A leucine sits on a helix of a DinB superfamily protein from Nakamurella panacisegetis, a greasy side chain just one turn from a charged aspartate. That protein is our target, and the binder is a nanobody. Every structure and binding outcome here comes from computation, with no experiment behind it.

The target: MPDPDDKDWTWVLDRPCPECGFTTSAVDRHRIADRLLAATPRWRTALSAADAATRPAPTIWSIVEYGCHTRDVHTTFGRRGRLIQEQQDPVFANWNQDETALEKRYWEADPADVAREIEREAVSAAGVFSGLSDAQWARVGRRSNGSVFTMETLGLYYLHDIEHHLHDVER

The starting nanobody: QVQLVETGGGLVQPGGSLRLSCTASGFTFSIDMATWYRQAPGKQRELVAVIFGIDGSTNYTDSVRGRFTISRDNTKNMVYLQMNSLKPEDTAVYYCNVGGRGSWGQGTQVTVSS

Structure prediction before any mutation:
Amino acid sequence: MPDPDDKDWTWVLDRPCPECGFTTSAVDRHRIADRLLAATPRWRTALSAADAATRPAPTIWSIVEYGCHTRDVHTTFGRRGRLIQEQQDPVFANWNQDETALEKRYWEADPADVAREIEREAVSAAGVFSGLSDAQWARVGRRSNGSVFTMETLGLYYLHDIEHHLHDVER
Amino acid sequence: QVQLVETGGGLVQPGGSLRLSCTASGFTFSIDMATWYRQAPGKQRELVAVIFGIDGSTNYTDSVRGRFTISRDNTKNMVYLQMNSLKPEDTAVYYCNVGGRGSWGQGTQVTVSS
Repeated sequence: MPDPDDKDWTWVLDRPCPECGFTTSAVDRHRIADRLLAATPRWRTALSAADAATRPAPTIWSIVEYGCHTRDVHTTFGRRGRLIQEQQDPVFANWNQDETALEKRYWEADPADVAREIEREAVSAAGVFSGLSDAQWARVGRRSNGSVFTMETLGLYYLHDIEHHLHDVER
Repeated sequence: QVQLVETGGGLVQPGGSLRLSCTASGFTFSIDMATWYRQAPGKQRELVAVIFGIDGSTNYTDSVRGRFTISRDNTKNMVYLQMNSLKPEDTAVYYCNVGGRGSWGQGTQVTVSS
């Protein structure tokens, strides 16, 4: 599998990502929504490449497969963010990214459709993280596997995922 | 000091039009992304429209697509939201944000009612 599901998200919150340089302490939480949106024209450009649908190696996803993942991250984390704001300490299901990729057949997606879907999902999710008060950032939710997030740590983890794969596809 | 000021709201009947303006002082934002958000009473804030600084492309939330147009005038440091075919569902306080400099304060009230 090109993107294994066993990566520990906790270390991203505590130290710089060694692959893309993402550093949570450098992120202004009031800029999270803007940065999520700003990734969308970069994805449009990446998905316009002639080889967007071609895997560079059998175990490495194509640009379009990472694009589908990015779309589904926006959907999933937009929903989780809304739950945290709407409910007290909600529990949300664990997400198996590899099963989703197989079920949705990411490798068959059309790059132009994926670029439009990323933009639509990012637009839908951005308002959830915009203009939040200190109290709203502190609200908590938990994954069914036991992980606990504040709205802020959810946003940071979400933003890292979005920006990390741009680093992979823009090289 | 940088300030963003939203103007142009008001009371309008369904089907009417309004043009919102966002004026920056103390800063030039010609390369920054600009956004309009809205918040109705008791609801979460939602993005309405975005215009990207790098390529000028735009996007909208589904409920306003085809009715609202975001634009900018870099020579005047202005961002606009043209709102046509207004519906009661568009009633909200509207906020602009440019380069993360939104105040999230008073905004500009748009009320669509008969």

Numbering runs sequentially along each chain, with no antibody scheme. The leucine is target Leu37, initially touched by the binder's Met33, Leu47 and Phe52, while the binder's CDR3 loop hydrogen bonds to target Arg31 and Asp34. Each trial changes the reference, the best nanobody so far.

What does isoleucine in place of Thr35, in CDR1, do?

Prediction: It is expected to weaken binding. Either side chain only grazes target Leu37, but the nanobody shifts, and its Tyr37 trades a hydrogen bond with target Ser130 for one with Asp34.

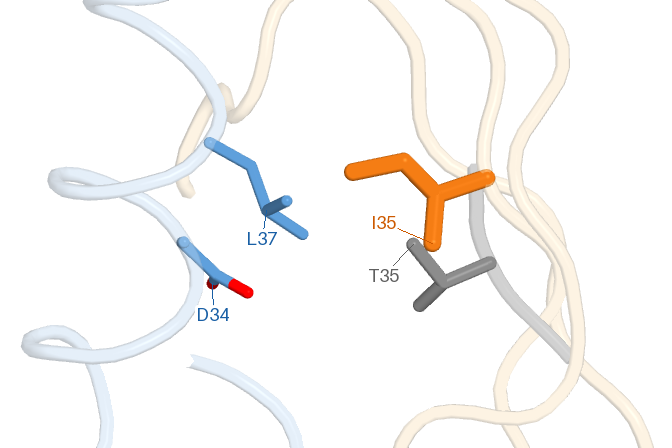
Isoleucine (orange) in place of Thr35 (gray), with target Asp34 and Leu37 (blue). Here and below, any dashes link polar atoms that lie close in one sampled model; some don't hold up in repeat predictions, and the text doesn't count them.

How does arginine fare in place of Gly99, in CDR3?

Prediction: Affinity falls in the model. The glycine backbone hydrogen bonds to target Arg31, whereas arginine brings a second positive charge close to it, and the two probably repel.

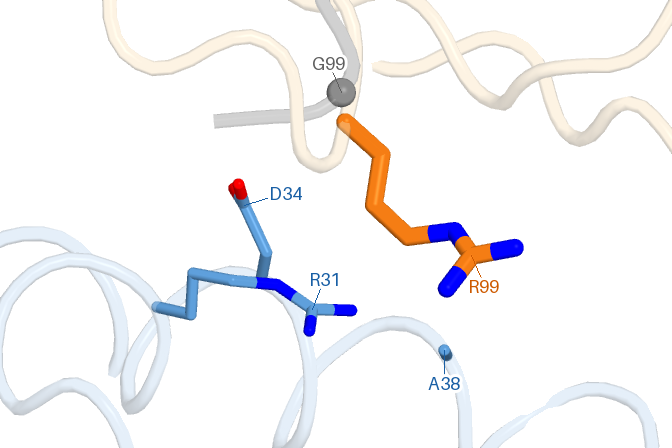
Arginine in place of Gly99, with target Arg31, Asp34 and Ala38.

What if CDR3 takes phenylalanine in place of Asn97, histidine in place of Gly99 and glutamine in place of Gly100?

Prediction: The trio underperforms in silico. Phe97 and His99 rest against target Asp34, with the histidine hydrogen bonding to it, but the original bonds from these positions to target Arg31 and Asp34 disappear. No single change can be blamed.

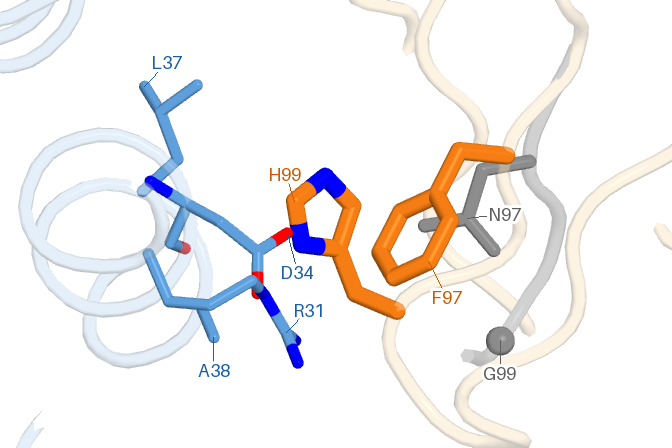
Phenylalanine in place of Asn97 and histidine in place of Gly99, old binder overlaid on the new pose, with target Arg31 and Asp34.

And glycine in place of Ser57, in CDR2?

Prediction: This is a poorer predicted binder. Serine hydrogen bonds to target Arg44, and glycine, lacking the hydroxyl, makes no lasting contact, which may explain the loss.

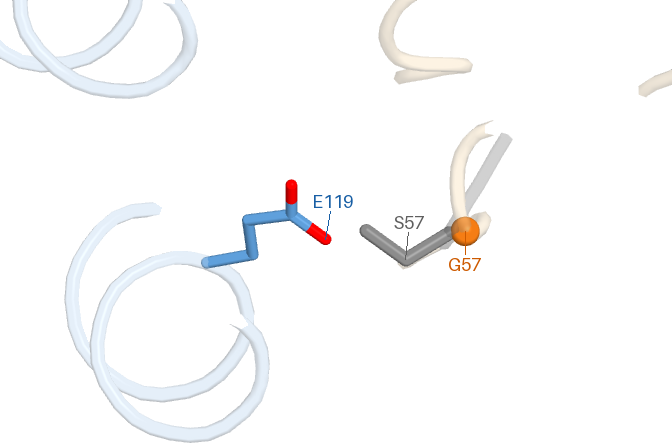
Glycine in place of Ser57, old binder overlaid on the new pose, with target Glu119.

What comes of proline in place of Ser30, arginine in place of Met33 and asparagine in place of Gly99?

Prediction: Computed affinity falls steeply, and no reliable bound arrangement emerges. Putting a charge where CDR1's Met33 meets target Leu37 is one plausible cause, but the changes cannot be separated here.

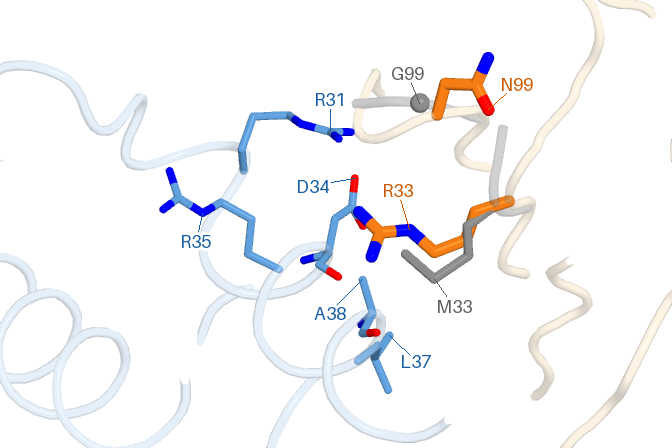
Arginine in place of Met33 and asparagine in place of Gly99, overlaid on the reference pose, with target Arg31, Asp34 and Leu37.

Does aspartate in place of Gly100 make a difference?

Prediction: Modelled affinity holds about level, so the reference stays. This CDR3 position loses its backbone hydrogen bond to target Asp34 and just brushes Ala38. The nanobody shifts and its Tyr37 bonds to target Asp34, perhaps compensating.

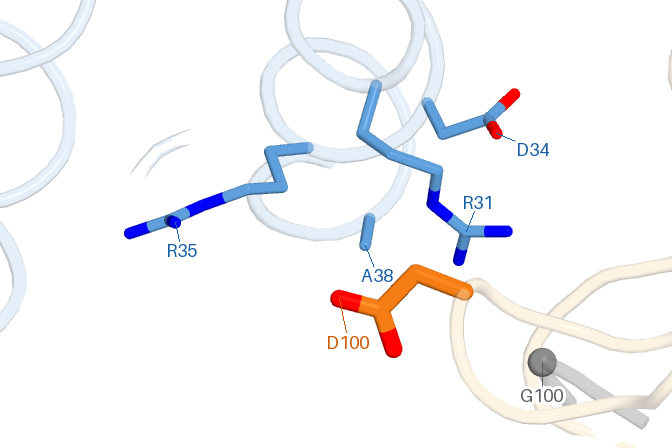
Aspartate in place of Gly100, old binder overlaid on the new pose, with target Asp34 and Ala38.

What about glycine in place of Met33?

Prediction: This is expected to be a much weaker binder. Methionine lies against target Asp34 and Leu37, and without it the model finds no convincing complex. Covering that leucine seems to matter.

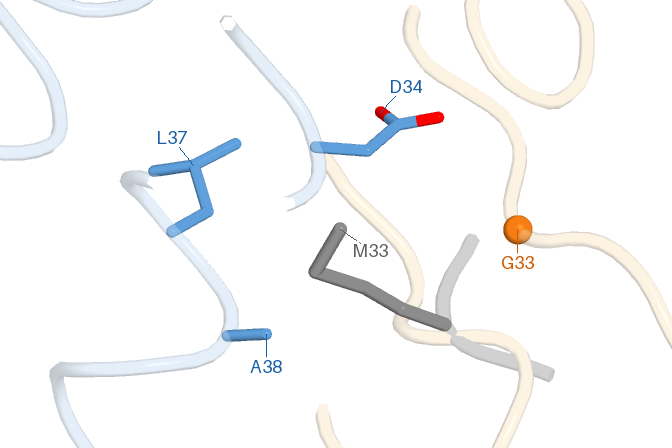
Glycine in place of Met33, with target Asp34, Leu37 and Ala38.

How does proline in place of Ser30 do alone?

Prediction: It is predicted to strengthen binding, and becomes the reference. Neither residue keeps contact with the target, and binder Arg45 loses hydrogen bonds to the backbone of target Ser130 and Gly131, so contacts do not explain the gain. Proline may stiffen CDR1.

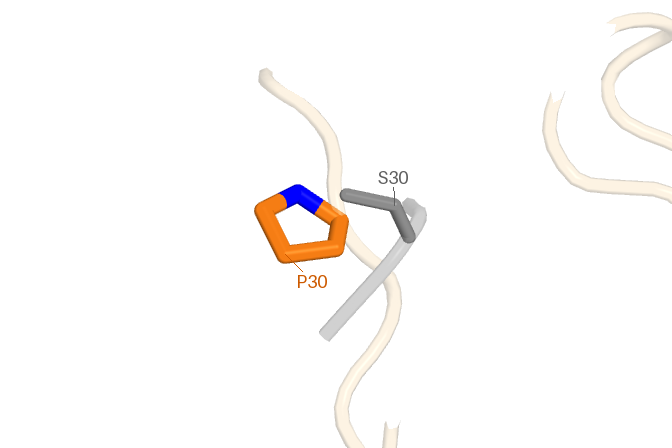
Proline in place of Ser30, old binder overlaid on the new pose, with no target residue near enough to draw.

What happens with methionine in place of Phe52, in CDR2?

Prediction: The variant underperforms in silico. The ring sits against target Leu37 and Pro41, while methionine meets Thr40, Glu119 and Val123 instead. A rigid ring may cover this largely nonpolar patch better than a flexible chain.

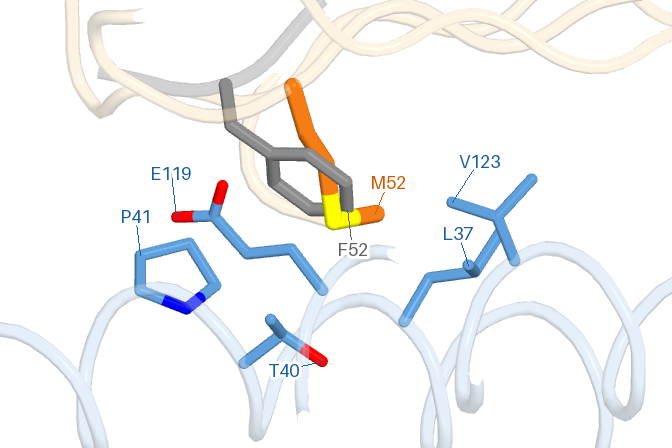
Methionine in place of Phe52, with target Leu37, Thr40, Pro41, Glu119 and Val123.

And leucine in place of nearby Val50?

Prediction: Expected affinity drops sharply. Valine has no persistent target contact, yet leucine leaves no trustworthy pose. The longer side chain may crowd its neighbours, though contacts cannot confirm that.

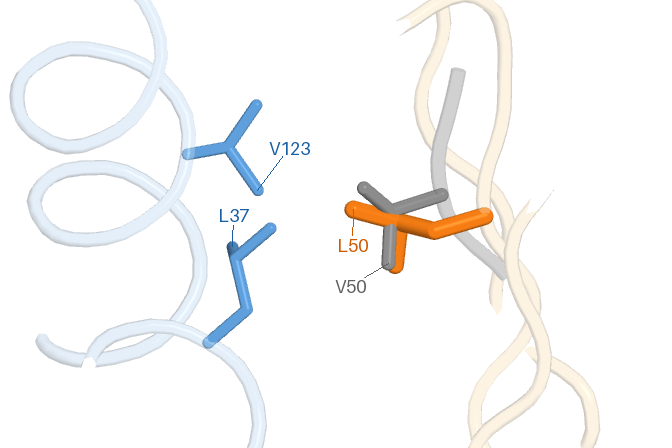
Leucine in place of Val50, with target Leu37 and Val123.

What follows from threonine in place of Phe52, leucine in place of Asn59 and asparagine in place of Gly99?

Prediction: Together they make a far poorer predicted binder. The nanobody shifts: position 52 leaves target Leu37 and Pro41 for Glu119, position 59 still touches target Val123, and position 99 skims target Pro41. Binder Asp32 replaces Asp55 in a salt bridge to target Arg44. Losing the ring may contribute.

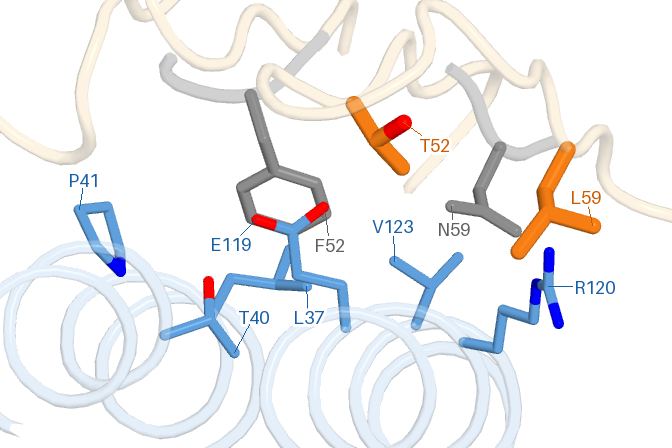
Threonine in place of Phe52 and leucine in place of Asn59, with target Leu37, Pro41, Glu119 and Val123.

How about glutamate in place of Asn59, in CDR2?

Prediction: Computed affinity rises, and Glu59 joins Pro30 in the reference. Glutamate keeps the contact with target Val123 and also reaches Arg120, whose positive charge plausibly suits an acid.

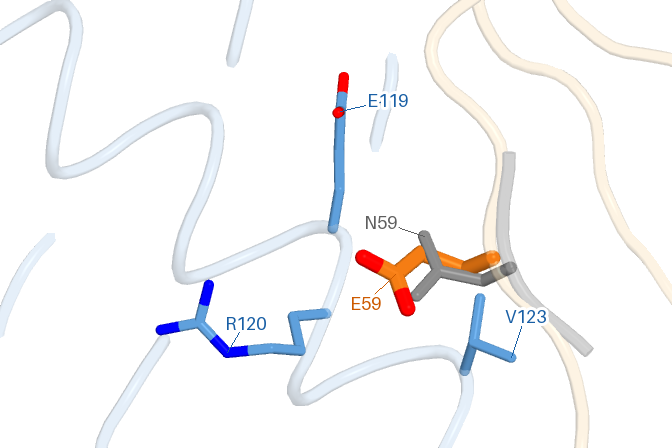
Glutamate in place of Asn59, with target Glu119, Arg120 and Val123.

What does asparagine in place of Gly102 do in CDR3?

Prediction: It outperforms in silico and is carried forward. Glycine's backbone hydrogen bond to target Arg31 gives way to packing against it, while binder Gly100 takes up a backbone bond to that arginine. The loop may hold it more snugly as a result.

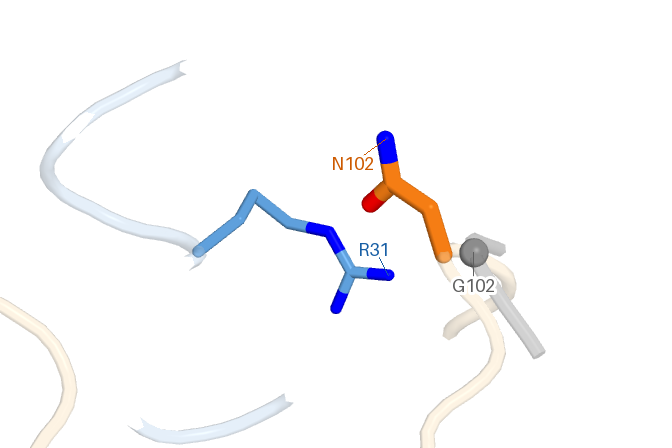
Asparagine in place of Gly102, with target Arg31.

What about tyrosine in place of Met33?

Prediction: This change is predicted to weaken binding. Both side chains touch target Leu37, Ala38 and Pro41, so the cost may lie elsewhere: binder Asn102 lets go of target Arg31, and binder Arg45 loses a backbone bond to target Gly131.

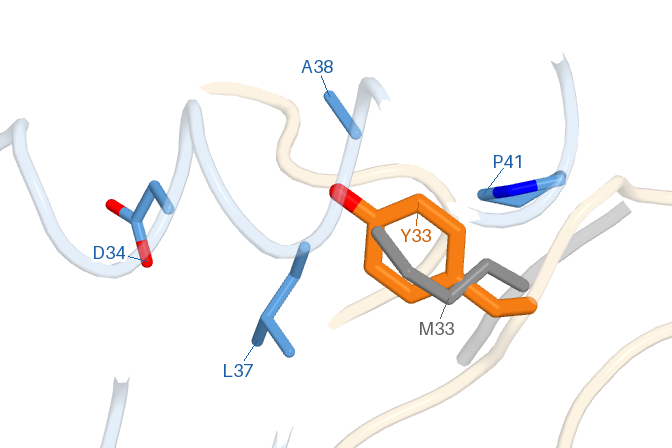
Tyrosine in place of Met33, with target Leu37, Ala38 and Pro41.

How do methionine in place of Phe52, glycine in place of Thr58 and arginine in place of Gly100 combine?

Prediction: A much weaker binder is expected, and no dependable pose remains. In the reference, Phe52 spans target Thr40, Pro41, Glu119 and Val123, and binder Gly100 bonds to target Arg31. Ring loss, charge repulsion and a looser CDR2 could each contribute.

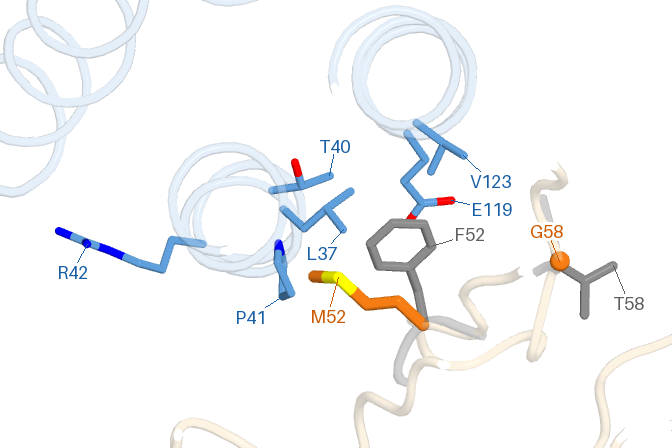
Methionine in place of Phe52 and glycine in place of Thr58, overlaid on the reference pose, with target Pro41, Glu119 and Val123.

What if asparagine returns in place of Glu59?

Prediction: Modelled affinity falls. By now the glutamate forms a salt bridge with target Arg116. In a shifted pose, asparagine hydrogen bonds to target Glu119 and keeps Val123, but gives up Arg116 and Arg120, apparently a poor trade in this setting.

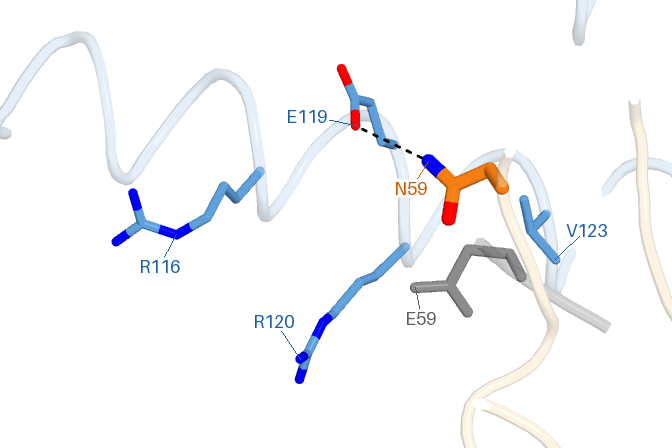
Asparagine in place of Glu59, with target Arg116, Glu119, Arg120 and Val123.

What about tyrosine in place of Met33, alanine in place of Thr58 and asparagine in place of Glu59 together?

Prediction: The combination is a better predicted binder and becomes the reference. Tyr33 keeps methionine's partners, and Ala58 loses threonine's faint touch on target Arg116. Binder Asn59 gives up the salt bridge but nestles against target Glu119, Arg120 and Val123, hydrogen bonding to the Arg120 backbone, while binder Asp62 gains a salt bridge to target Arg82. Two of these changes underperform alone and alanine is never tried alone, so the credit belongs to the set.

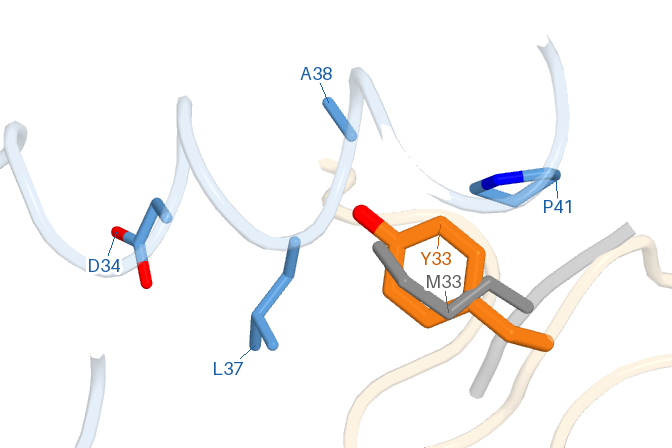
Tyrosine in place of Met33, with target Asp34, Leu37, Ala38 and Pro41.

That design is the best overall, carrying Pro30, Tyr33, Ala58 and Asn102. It is predicted to bind far better than the start, with a confidently modelled interface.

Its sequence: QVQLVETGGGLVQPGGSLRLSCTASGFTFPIDYATWYRQAPGKQRELVAVIFGIDGSANYTDSVRGRFTISRDNTKNMVYLQMNSLKPEDTAVYYCNVGGRNSWGQGTQVTVSS

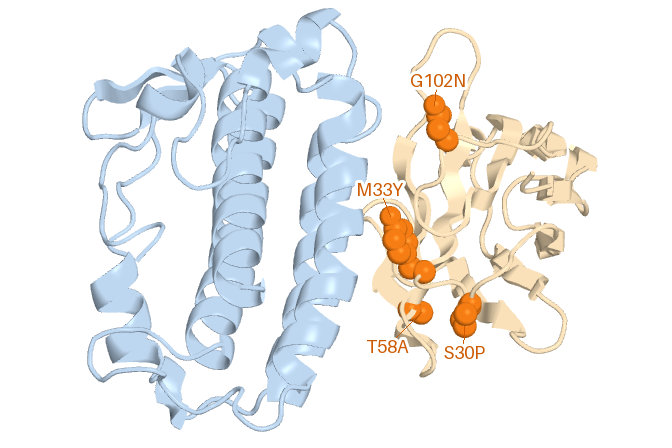
The final complex, target pale blue and binder pale orange, with side chains that differ from the start as orange spheres.

For this target, the predictions favor a nonpolar centre with a polar rim. At the centre, they favor a large side chain at binder position 33 over target Leu37, Ala38 and Pro41, either methionine or tyrosine depending on the accompanying changes. Beside it belong phenylalanine at 52, bridging target Pro41 and Val123, and the compact Val50, which joins binder Leu47 against target Leu37.

At the rim, the best model has binder Tyr37 bonding to target Asp34, binder Ser57 to target Glu119, and binder Asp62 to target Arg82. Position 59 suits a polar side chain against target Arg120 and Val123, with context deciding between glutamate and asparagine. Proline at 30 and asparagine at 102 are favored too, though neither is among the final contacts. The predictions argue against glycine at 33 or 57, isoleucine at 35, leucine at 50, removing the ring at 52, and placing a positive charge beside target Arg31.